# Editing a nanobody against catalase

Target, catalase from a Clostridiales bacterium (possibly a single domain): MNILKKIAKHTMLVTEHRWYVFKLSIKAGIPFRGLIHDLSKFSPIEFVESVKYYNGKRSPINVCIEEKGYSLAWLHHKGINKHHLEYWENCANGTREGAFLPYKYMVEMICDKIAAGMAYNKNSWTTSQPLDYWLNIEKIKPTVVHPAANMYIETVFQNLAEHGIKATINPKYLKQTYNNIAKEFNLTK

Starting nanobody, numbered sequentially along its chain: QVQLVESGGGLVQAGGSLRLSCAASGSTFDLRYFGWYRQAPGKQRDFLAVIHKTGDPFYADSVKGRFTISRDNAKNTAYLQMNSLKVEDTAVYYCAARKSIPLTPSYWGQGTQVTVSS

Structure prediction before any mutation:
Amino acid sequence: MNILKKIAKHTMLVTEHRWYVFKLSIKAGIPFRGLIHDLSKFSPIEFVESVKYYNGKRSPINVCIEEKGYSLAWLHHKGINKHHLEYWENCANGTREGAFLPYKYMVEMICDKIAAGMAYNKNSWTTSQPLDYWLNIEKIKPTVVHPAANMYIETVFQNLAEHGIKATINPKYLKQTYNNIAKEFNLTK
Amino acid sequence: QVQLVESGGGLVQAGGSLRLSCAASGSTFDLRYFGWYRQAPGKQRDFLAVIHKTGDPFYADSVKGRFTISRDNAKNTAYLQMNSLKVEDTAVYYCAARKSIPLTPSYWGQGTQVTVSS
């Protein structure tokens, strides 16, 4: 595939993903977060690498890691995007700990995970896909997750599977669920 | 049906250590969370620590750095290692477990007394 086709295909994939996030973010009551979601993917550090390693089958970041042992695109992306659990990973005294994300970034993460599934699965996407995917990657343990954040993800994705987008991706449900979990673990002041 | 049995409580001098255990029996295949709580006389039950099936923990500020929660998924058992104990840690300590959210209630043990003497 020539470089111009790689640029076009990668840009279309990123734009499609951002469009799904934006639509969900409006429903979730965080339209500004949705509007600016993943703009860093067009930065030179992230974009140039992702085009170089684009193959149409797998994430360019993963291809880069397999070839070089690391990805500057990923290091940059996770370092500035607060909707990623990896941003909230804290290392101290030889331990790794997850933090409980502030509400707006938690909800952006929810929208991001749903949107990624929609873009990847297209017509085969179901309301069960986000929960099924989340539970499947648990055995790999790709990052440290604060138990309250994990409870939020599991609860929201289970409600999505059982009751659909309208009943789940709305400000009332998302805020009430966040506040209830935070209260249970003394995360409210 | 899940039954939780705490053990390891007792009397200890301030500055000492205790290790609590919480053994789960019954339909335990999908216990996703274990938590530890405590209740001193006349007070509300306080959250101390929780651990997810993946081993990820979280601690209340009052015990962070002194207490360590862990779990053995093969034995369906959770542990609370309590170090640098203070008189104000005196309470009945309860284990709780959950299968999934929101469809399951928390299961509770009957509690184990921890008494810290000065």

All structures and binding effects here are inferred by computation, not observed in experiments.

## CDR2 and the target's V145 loop

The binder's D56, in CDR2, forms a salt bridge with the target's K141, packs against V144 and V145, and hydrogen-bonds to the V145 backbone. Its I101, in CDR3, grazes the target's E154 and Q158. Do D56S and I101S leave predicted binding intact?

Yes, and they improve it, so this design becomes the baseline. S56 keeps only the backbone hydrogen bond, and S101 rests against the target's T155. The binder's Y33 gains packing with the target's E154, while its V50 loses P147 and its K64 loses a salt bridge to E97. The K141 salt bridge appears dispensable, though neither edit can be credited alone.

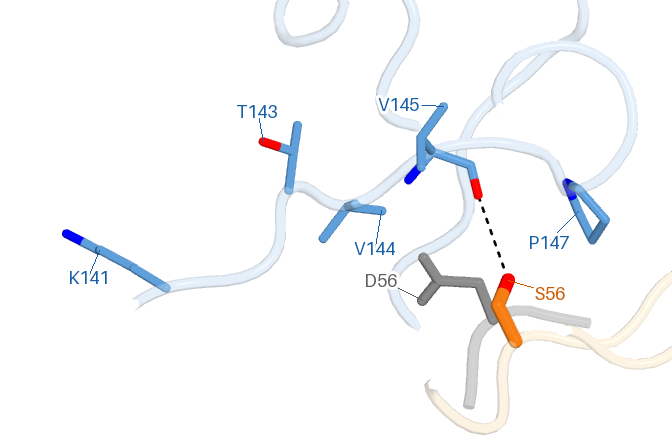
D56S beside the target's K141, V144 and V145, with the old side chain gray, the new one orange and target residues blue. Throughout, dashed lines are the polar contacts of just the one model drawn; the text follows the consensus of the predictions, so the two can differ.

In CDR2, the binder's F58 lies against the target's H146, P147, F185 and L187, while its S101 touches T155. Are F58K and S101H likely to strengthen binding?

No, they probably weaken it greatly, and the baseline stands. The model finds no reliable pose. Lysine may be a poor fit among these mostly nonpolar neighbors, but the bulkier histidine could also be responsible.

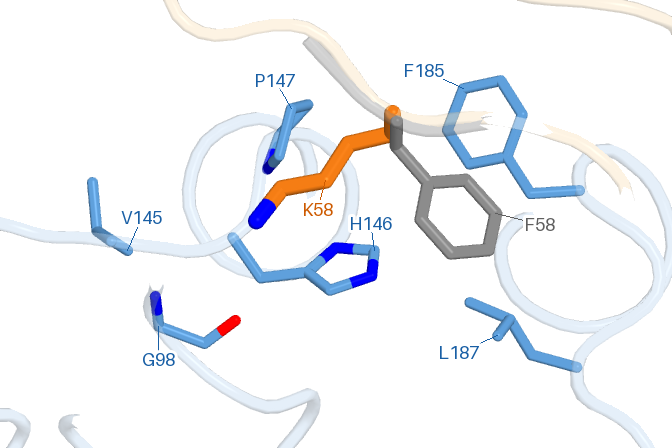
F58K near the target's H146, P147, F185 and L187, with the two designs superimposed.

The binder's R32, in CDR1, forms salt bridges with the target's E138 and E154, and its S56 hydrogen-bonds to the V145 backbone. What is the expected effect of R32K with S56N?

They are expected to diminish binding sharply, and both are dropped. No dependable pose emerges. Lysine keeps the charge but lacks arginine's broad, forked tip, which may be needed to span the glutamates. The asparagine's share is unknown.

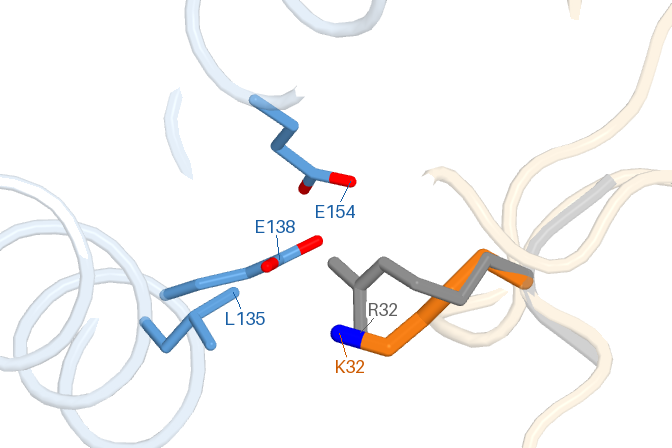
R32K near the target's L135, E138 and E154.

The next round pairs F58A with K99P. The binder's F58 covers the target's H146, P147, F185 and L187, whereas its K99, in CDR3, has no lasting contact. Does the pair affect modelled binding?

It seems to: binding improves greatly, and both edits enter the baseline. A58 touches just H146 and P147. The binder's Y33 and V50 now also reach the target's P147, and its framework F47 reaches N186. A small residue at 58 may let the surfaces settle closer. P99 makes no steady contact either but could stiffen CDR3, so the credit is unresolved.

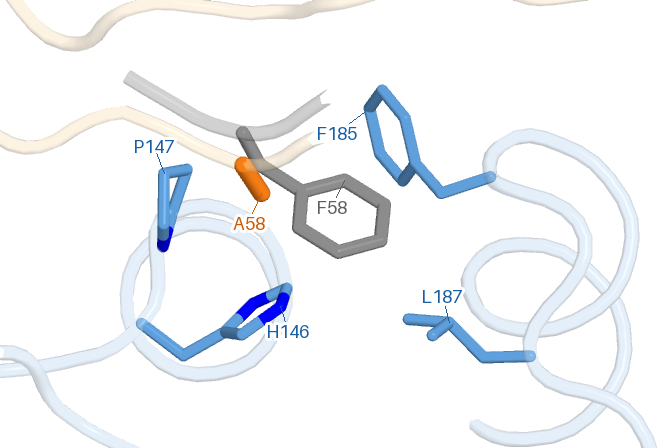
F58A beside the target's H146, P147, F185 and L187.

## CDR1 and CDR3 along the M151 helix

The binder's Y33, in CDR1, packs against the target's P147, M151 and E154, hydrogen-bonding to E154 and the M151 backbone. In CDR3, R98 lies on the target's M151 and forms a salt bridge with E184, and P102 touches T155. Does predicted binding rise after Y33H, R98Y and P102S?

No, it falls steeply, and the baseline is kept. The complex cannot be placed with confidence. Tyrosine cannot replace the charge that paired with E184, a plausible cost, but the simultaneous edits obscure the cause.

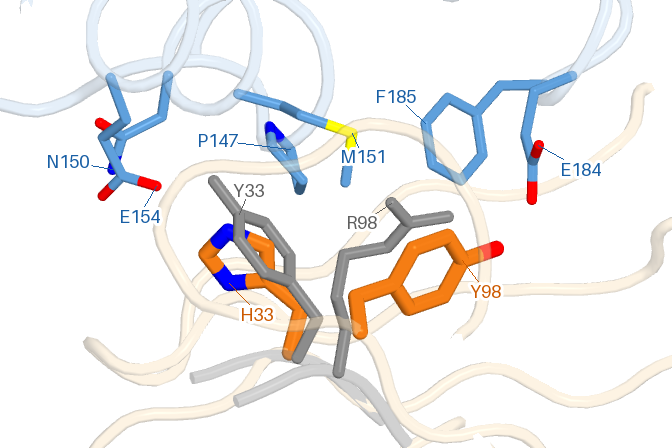
Y33H and R98Y near the target's P147, M151, E154 and E184, with the two designs superimposed.

Now Y33H and P102S are made with R98 left in place, again altering the binder's contacts with the target's P147, M151, E154 and T155. Is predicted binding up, down or flat?

Down, by a lot, so neither edit is kept. H33 holds on to M151 alone, S102 has no steady partner, and the binder's T54 loses the target's P142. The shorter histidine apparently fails to reproduce tyrosine's hydrogen bonds here, and removing proline may loosen CDR3.

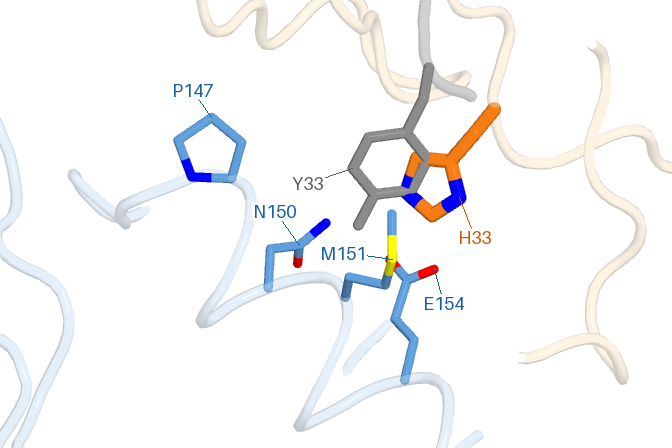
Y33H beside the target's P147, N150, M151 and E154.

Another round combines Y33H, at the target's P147, M151 and E154, with S100L, at a CDR3 position that has no stable contact. Do these edits leave modelled binding intact?

No, they impair it badly, and the baseline is unchanged. The pose shifts, with H33 touching only M151 and L100 just brushing the target's Q158. The binder's F47 and T54 lose the target's N186 and P142, respectively. In this pose, leucine seems to find too little nonpolar surface to offset the lost contacts.

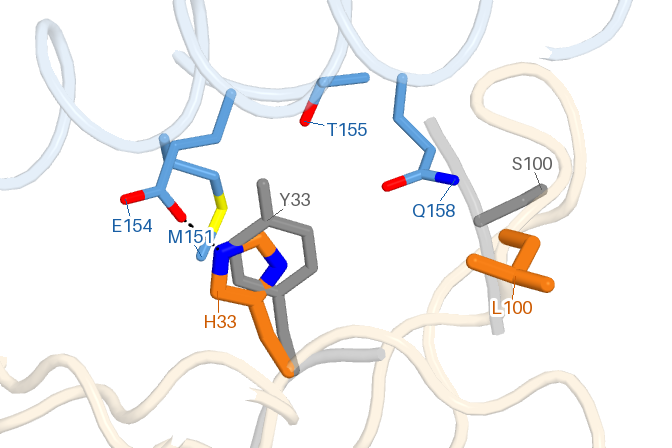
Y33H and S100L near the target's M151, E154, T155 and Q158, with the two designs superimposed.

## CDR2 around P147

The binder's S56 hydrogen-bonds to the target's V145 backbone, and its A58 sits against H146 and P147. Are S56F and A58Q likely to strengthen binding?

No, they probably weaken it considerably, and both are discarded. F56 trades the hydrogen bond for packing on the target's V144, while Q58 keeps alanine's partners. The binder's K64 regains its salt bridge to the target's E97, but its Y33 loses P147. The added bulk may hold CDR2 away from the loop.

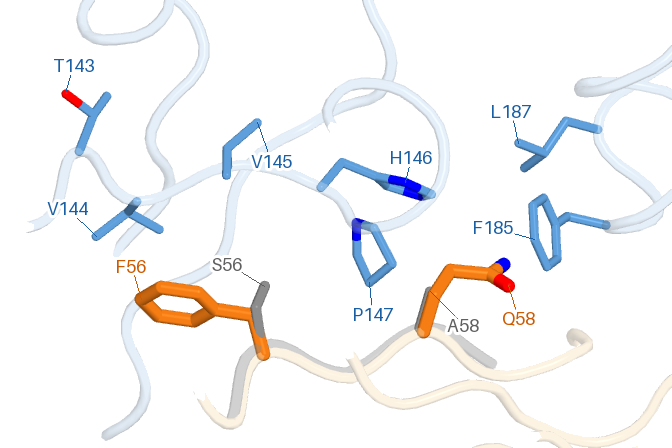
S56F and A58Q beside the target's V144, V145, H146 and P147.

The binder's V50, in CDR2, nestles against the target's P147 and F185, and its A58 against H146 and P147. What effect should V50I with A58T have on binding?

They are expected to diminish it, so the baseline stays. Both residues keep their partners, and T58 adds a hydrogen bond to H146. However, the binder's F47 and T54 lose the target's N186 and P142. Slightly larger side chains may crowd an already snug patch.

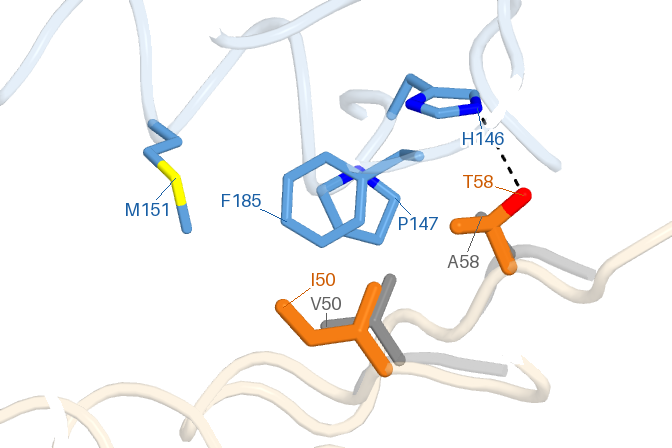
A58T and V50I beside the target's H146, P147, M151 and F185.

Next come V50S and R98K. The binder's V50 contacts the target's P147 and F185, and its R98 rests on M151 while pairing with E184. Do these edits affect predicted binding?

They seem to: binding weakens greatly, and they are not carried forward. The binder adopts a different pose, with S50 only skimming the target's M151. K98 retains arginine's contacts, which points suspicion at the loss of valine's nonpolar packing without proving it.

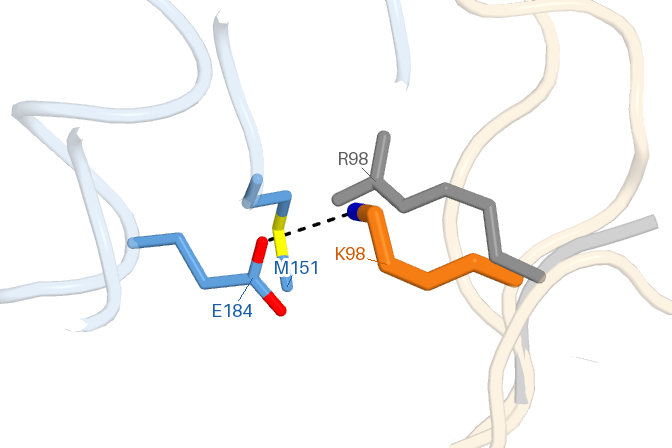
R98K near the target's M151 and E184, with the two designs superimposed.

## CDR3 and its neighbors on the target

In the baseline, the binder's S101 hydrogen-bonds to the target's Q158, and its L103 leans on the same residue. Does predicted binding rise after S101T and L103A?

No, it stays about flat, and the baseline is retained. Neither new side chain makes a steady contact, suggesting that these interactions with Q158 contribute little.

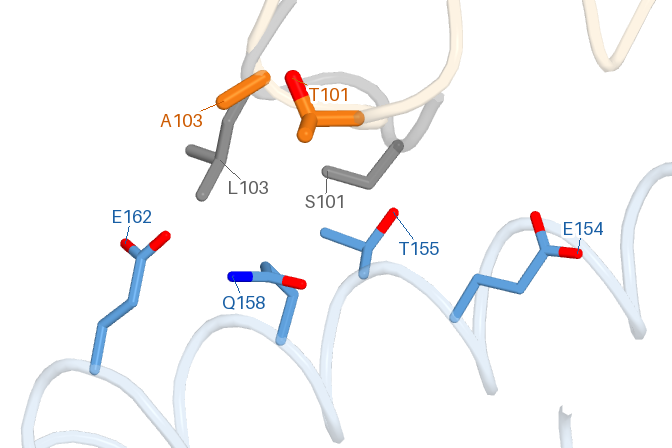
S101T and L103A near the target's T155, Q158 and E162.

This round makes Y33H, S100L and S106K. The binder's Y33 engages the target's P147, M151 and E154, while its S100 and S106, both in CDR3, have no regular partners. Is modelled binding up, down or flat?

Up, and all three edits join the baseline. K106 forms a salt bridge with the target's E184, L100 packs against L135, and H33 touches P147 and M151 while hydrogen-bonding to the P147 backbone. The binder's R32 gains packing with the target's E154 and its H52 with P147, though its T54 loses P142.

Y33H and S100L fared poorly on the same baseline without S106K, so the lysine makes the difference in this combination. Its salt bridge may anchor a pose in which histidine and leucine both find suitable partners.

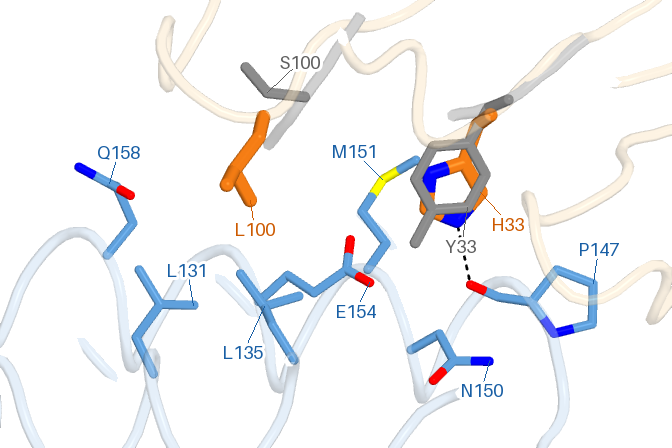
Y33H and S100L near the target's L135, P147, M151 and E154.

## The target's acidic side chains

The binder's R32 forms salt bridges with the target's E138 and E154, and its V50 lies against P147 and F185. Do R32K and V50I leave predicted binding intact?

No, they impair it, and the baseline holds. K32 pairs with E138 but merely packs against E154. I50 keeps valine's partners, while the binder's R98 loses its salt bridge to the target's E184. Lysine seems unable to serve both glutamates, although V50I was also part of an earlier setback.

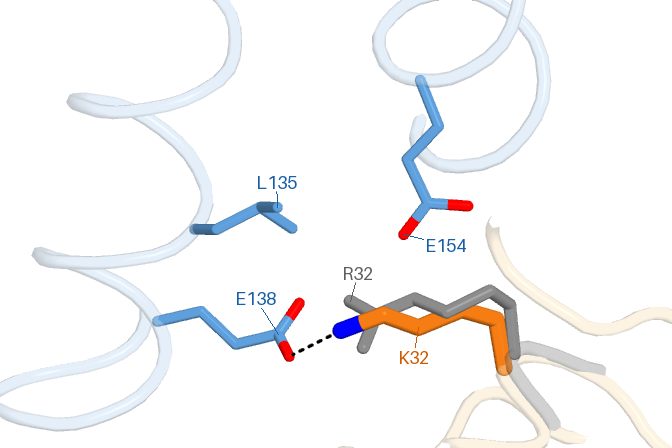
R32K beside the target's L135, E138 and E154.

The binder's S56 hydrogen-bonds to the target's V145 backbone, and its R98 contacts M151 and pairs with E184. Are S56G and R98N likely to strengthen binding?

No, they probably weaken it severely, and neither is adopted. The model settles on no trustworthy pose. Glycine removes the hydroxyl and asparagine removes the charge, and either loss could unseat the binder.

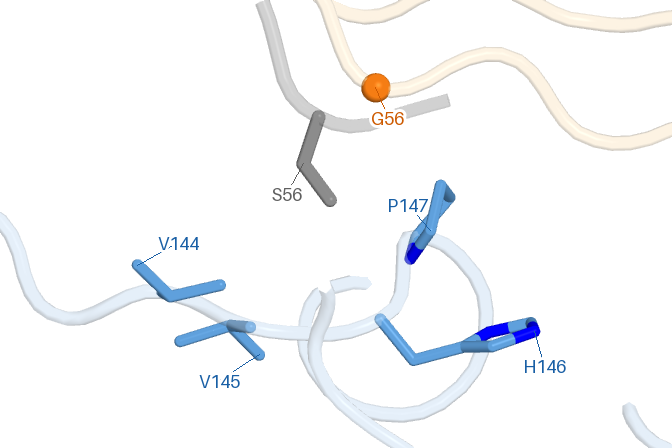
S56G near the target's V144, V145, H146 and P147.

The binder's R32 bridges the target's E138 and E154, while its L103 now only grazes E162. What is the expected effect of R32I with L103A?

They are expected to diminish binding greatly, leaving the baseline in place. No credible pose is found. L103A was tolerated in an earlier pairing, so the likelier cause is isoleucine, which offers the glutamates no charge.

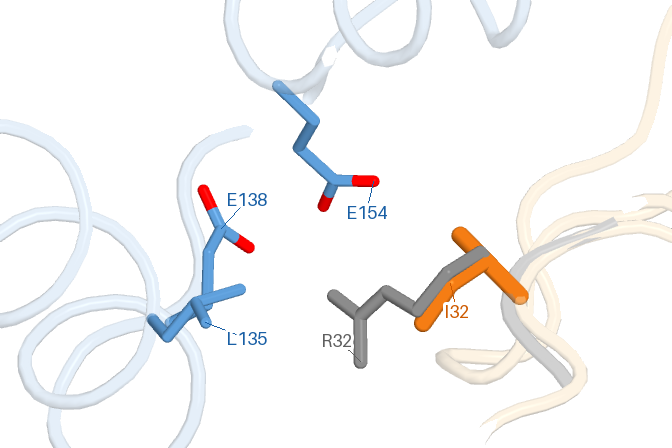
R32I near the target's L135, E138 and E154.

In CDR2, the binder's T54 rests against the target's E138, which, along with E154, pairs with the binder's R32. Do R32S and T54I affect modelled binding?

They seem to: binding weakens sharply, and both are set aside. The binder sits differently, with S32 scarcely reaching the target's Q158 and I54 lying on L135. That nonpolar contact apparently cannot replace the salt bridges.

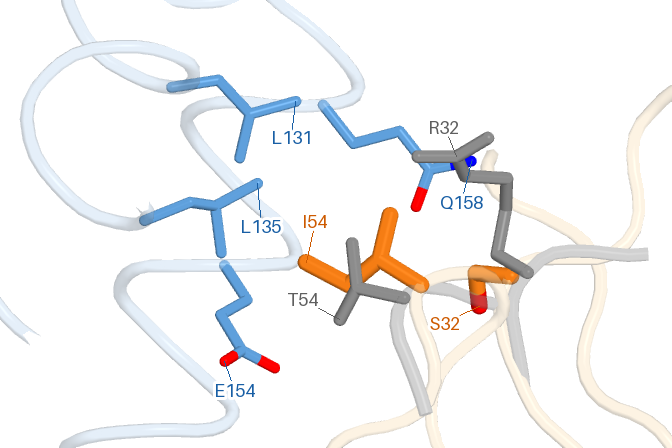
R32S and T54I near the target's L135, E154 and Q158, with the two designs superimposed.

The binder's L100 packs against the target's L135, and its R32 pairs with E138 and E154. Does predicted binding rise after R32G and L100F?

No, it falls a long way, and the baseline remains. No convincing pose appears. Glycine leaves the glutamates without arginine's charge, which may be explanation enough, so phenylalanine's own effect is unknown.

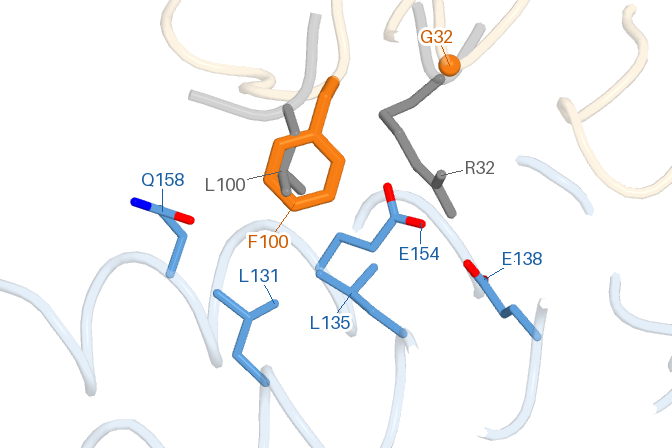
L100F and R32G near the target's L135, E138 and E154.

## The complex as a whole

The best design carries Y33H, D56S, F58A, K99P, S100L, I101S and S106K. It is predicted to bind far better than the starting nanobody, with a confidently modelled interface.

Its sequence: QVQLVESGGGLVQAGGSLRLSCAASGSTFDLRHFGWYRQAPGKQRDFLAVIHKTGSPAYADSVKGRFTISRDNAKNTAYLQMNSLKVEDTAVYYCAARPLSPLTPKYWGQGTQVTVSS

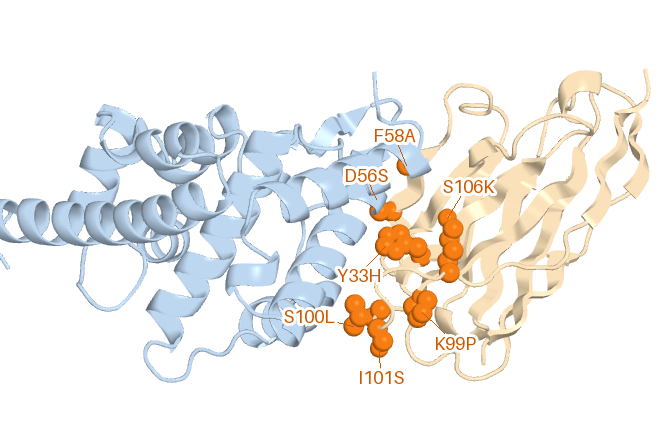
The whole final complex, with the target pale blue, the binder pale orange and side chains that differ from the start as orange spheres.

## What this target wants from a binder

The predictions favor positive charge facing the target's glutamates. The binder's R32 spans E138 and E154, while its R98 and K106 pair with E184, supported by a hydrogen bond from framework Y37. Every design that replaced R32 or R98 fared worse, although each carried other edits.

Around the target's P147, M151 and F185, they favor close packing: valine at binder position 50, alanine at 58 and framework phenylalanine at 47. The binder's H52 hydrogen-bonds to the target's N150 and E154, and its small, polar S56 to the V145 backbone. Histidine at 33 and leucine at 100, the latter reaching the target's L135, are favored only alongside K106.

The predictions argue against removing those positive charges, enlarging the side chains at binder positions 50, 56 and 58, or making position 50 polar. Contacts with the target's Q158 appear optional, and an extra hydrogen bond or nonpolar contact seems to help little if it disturbs the rest of the interface.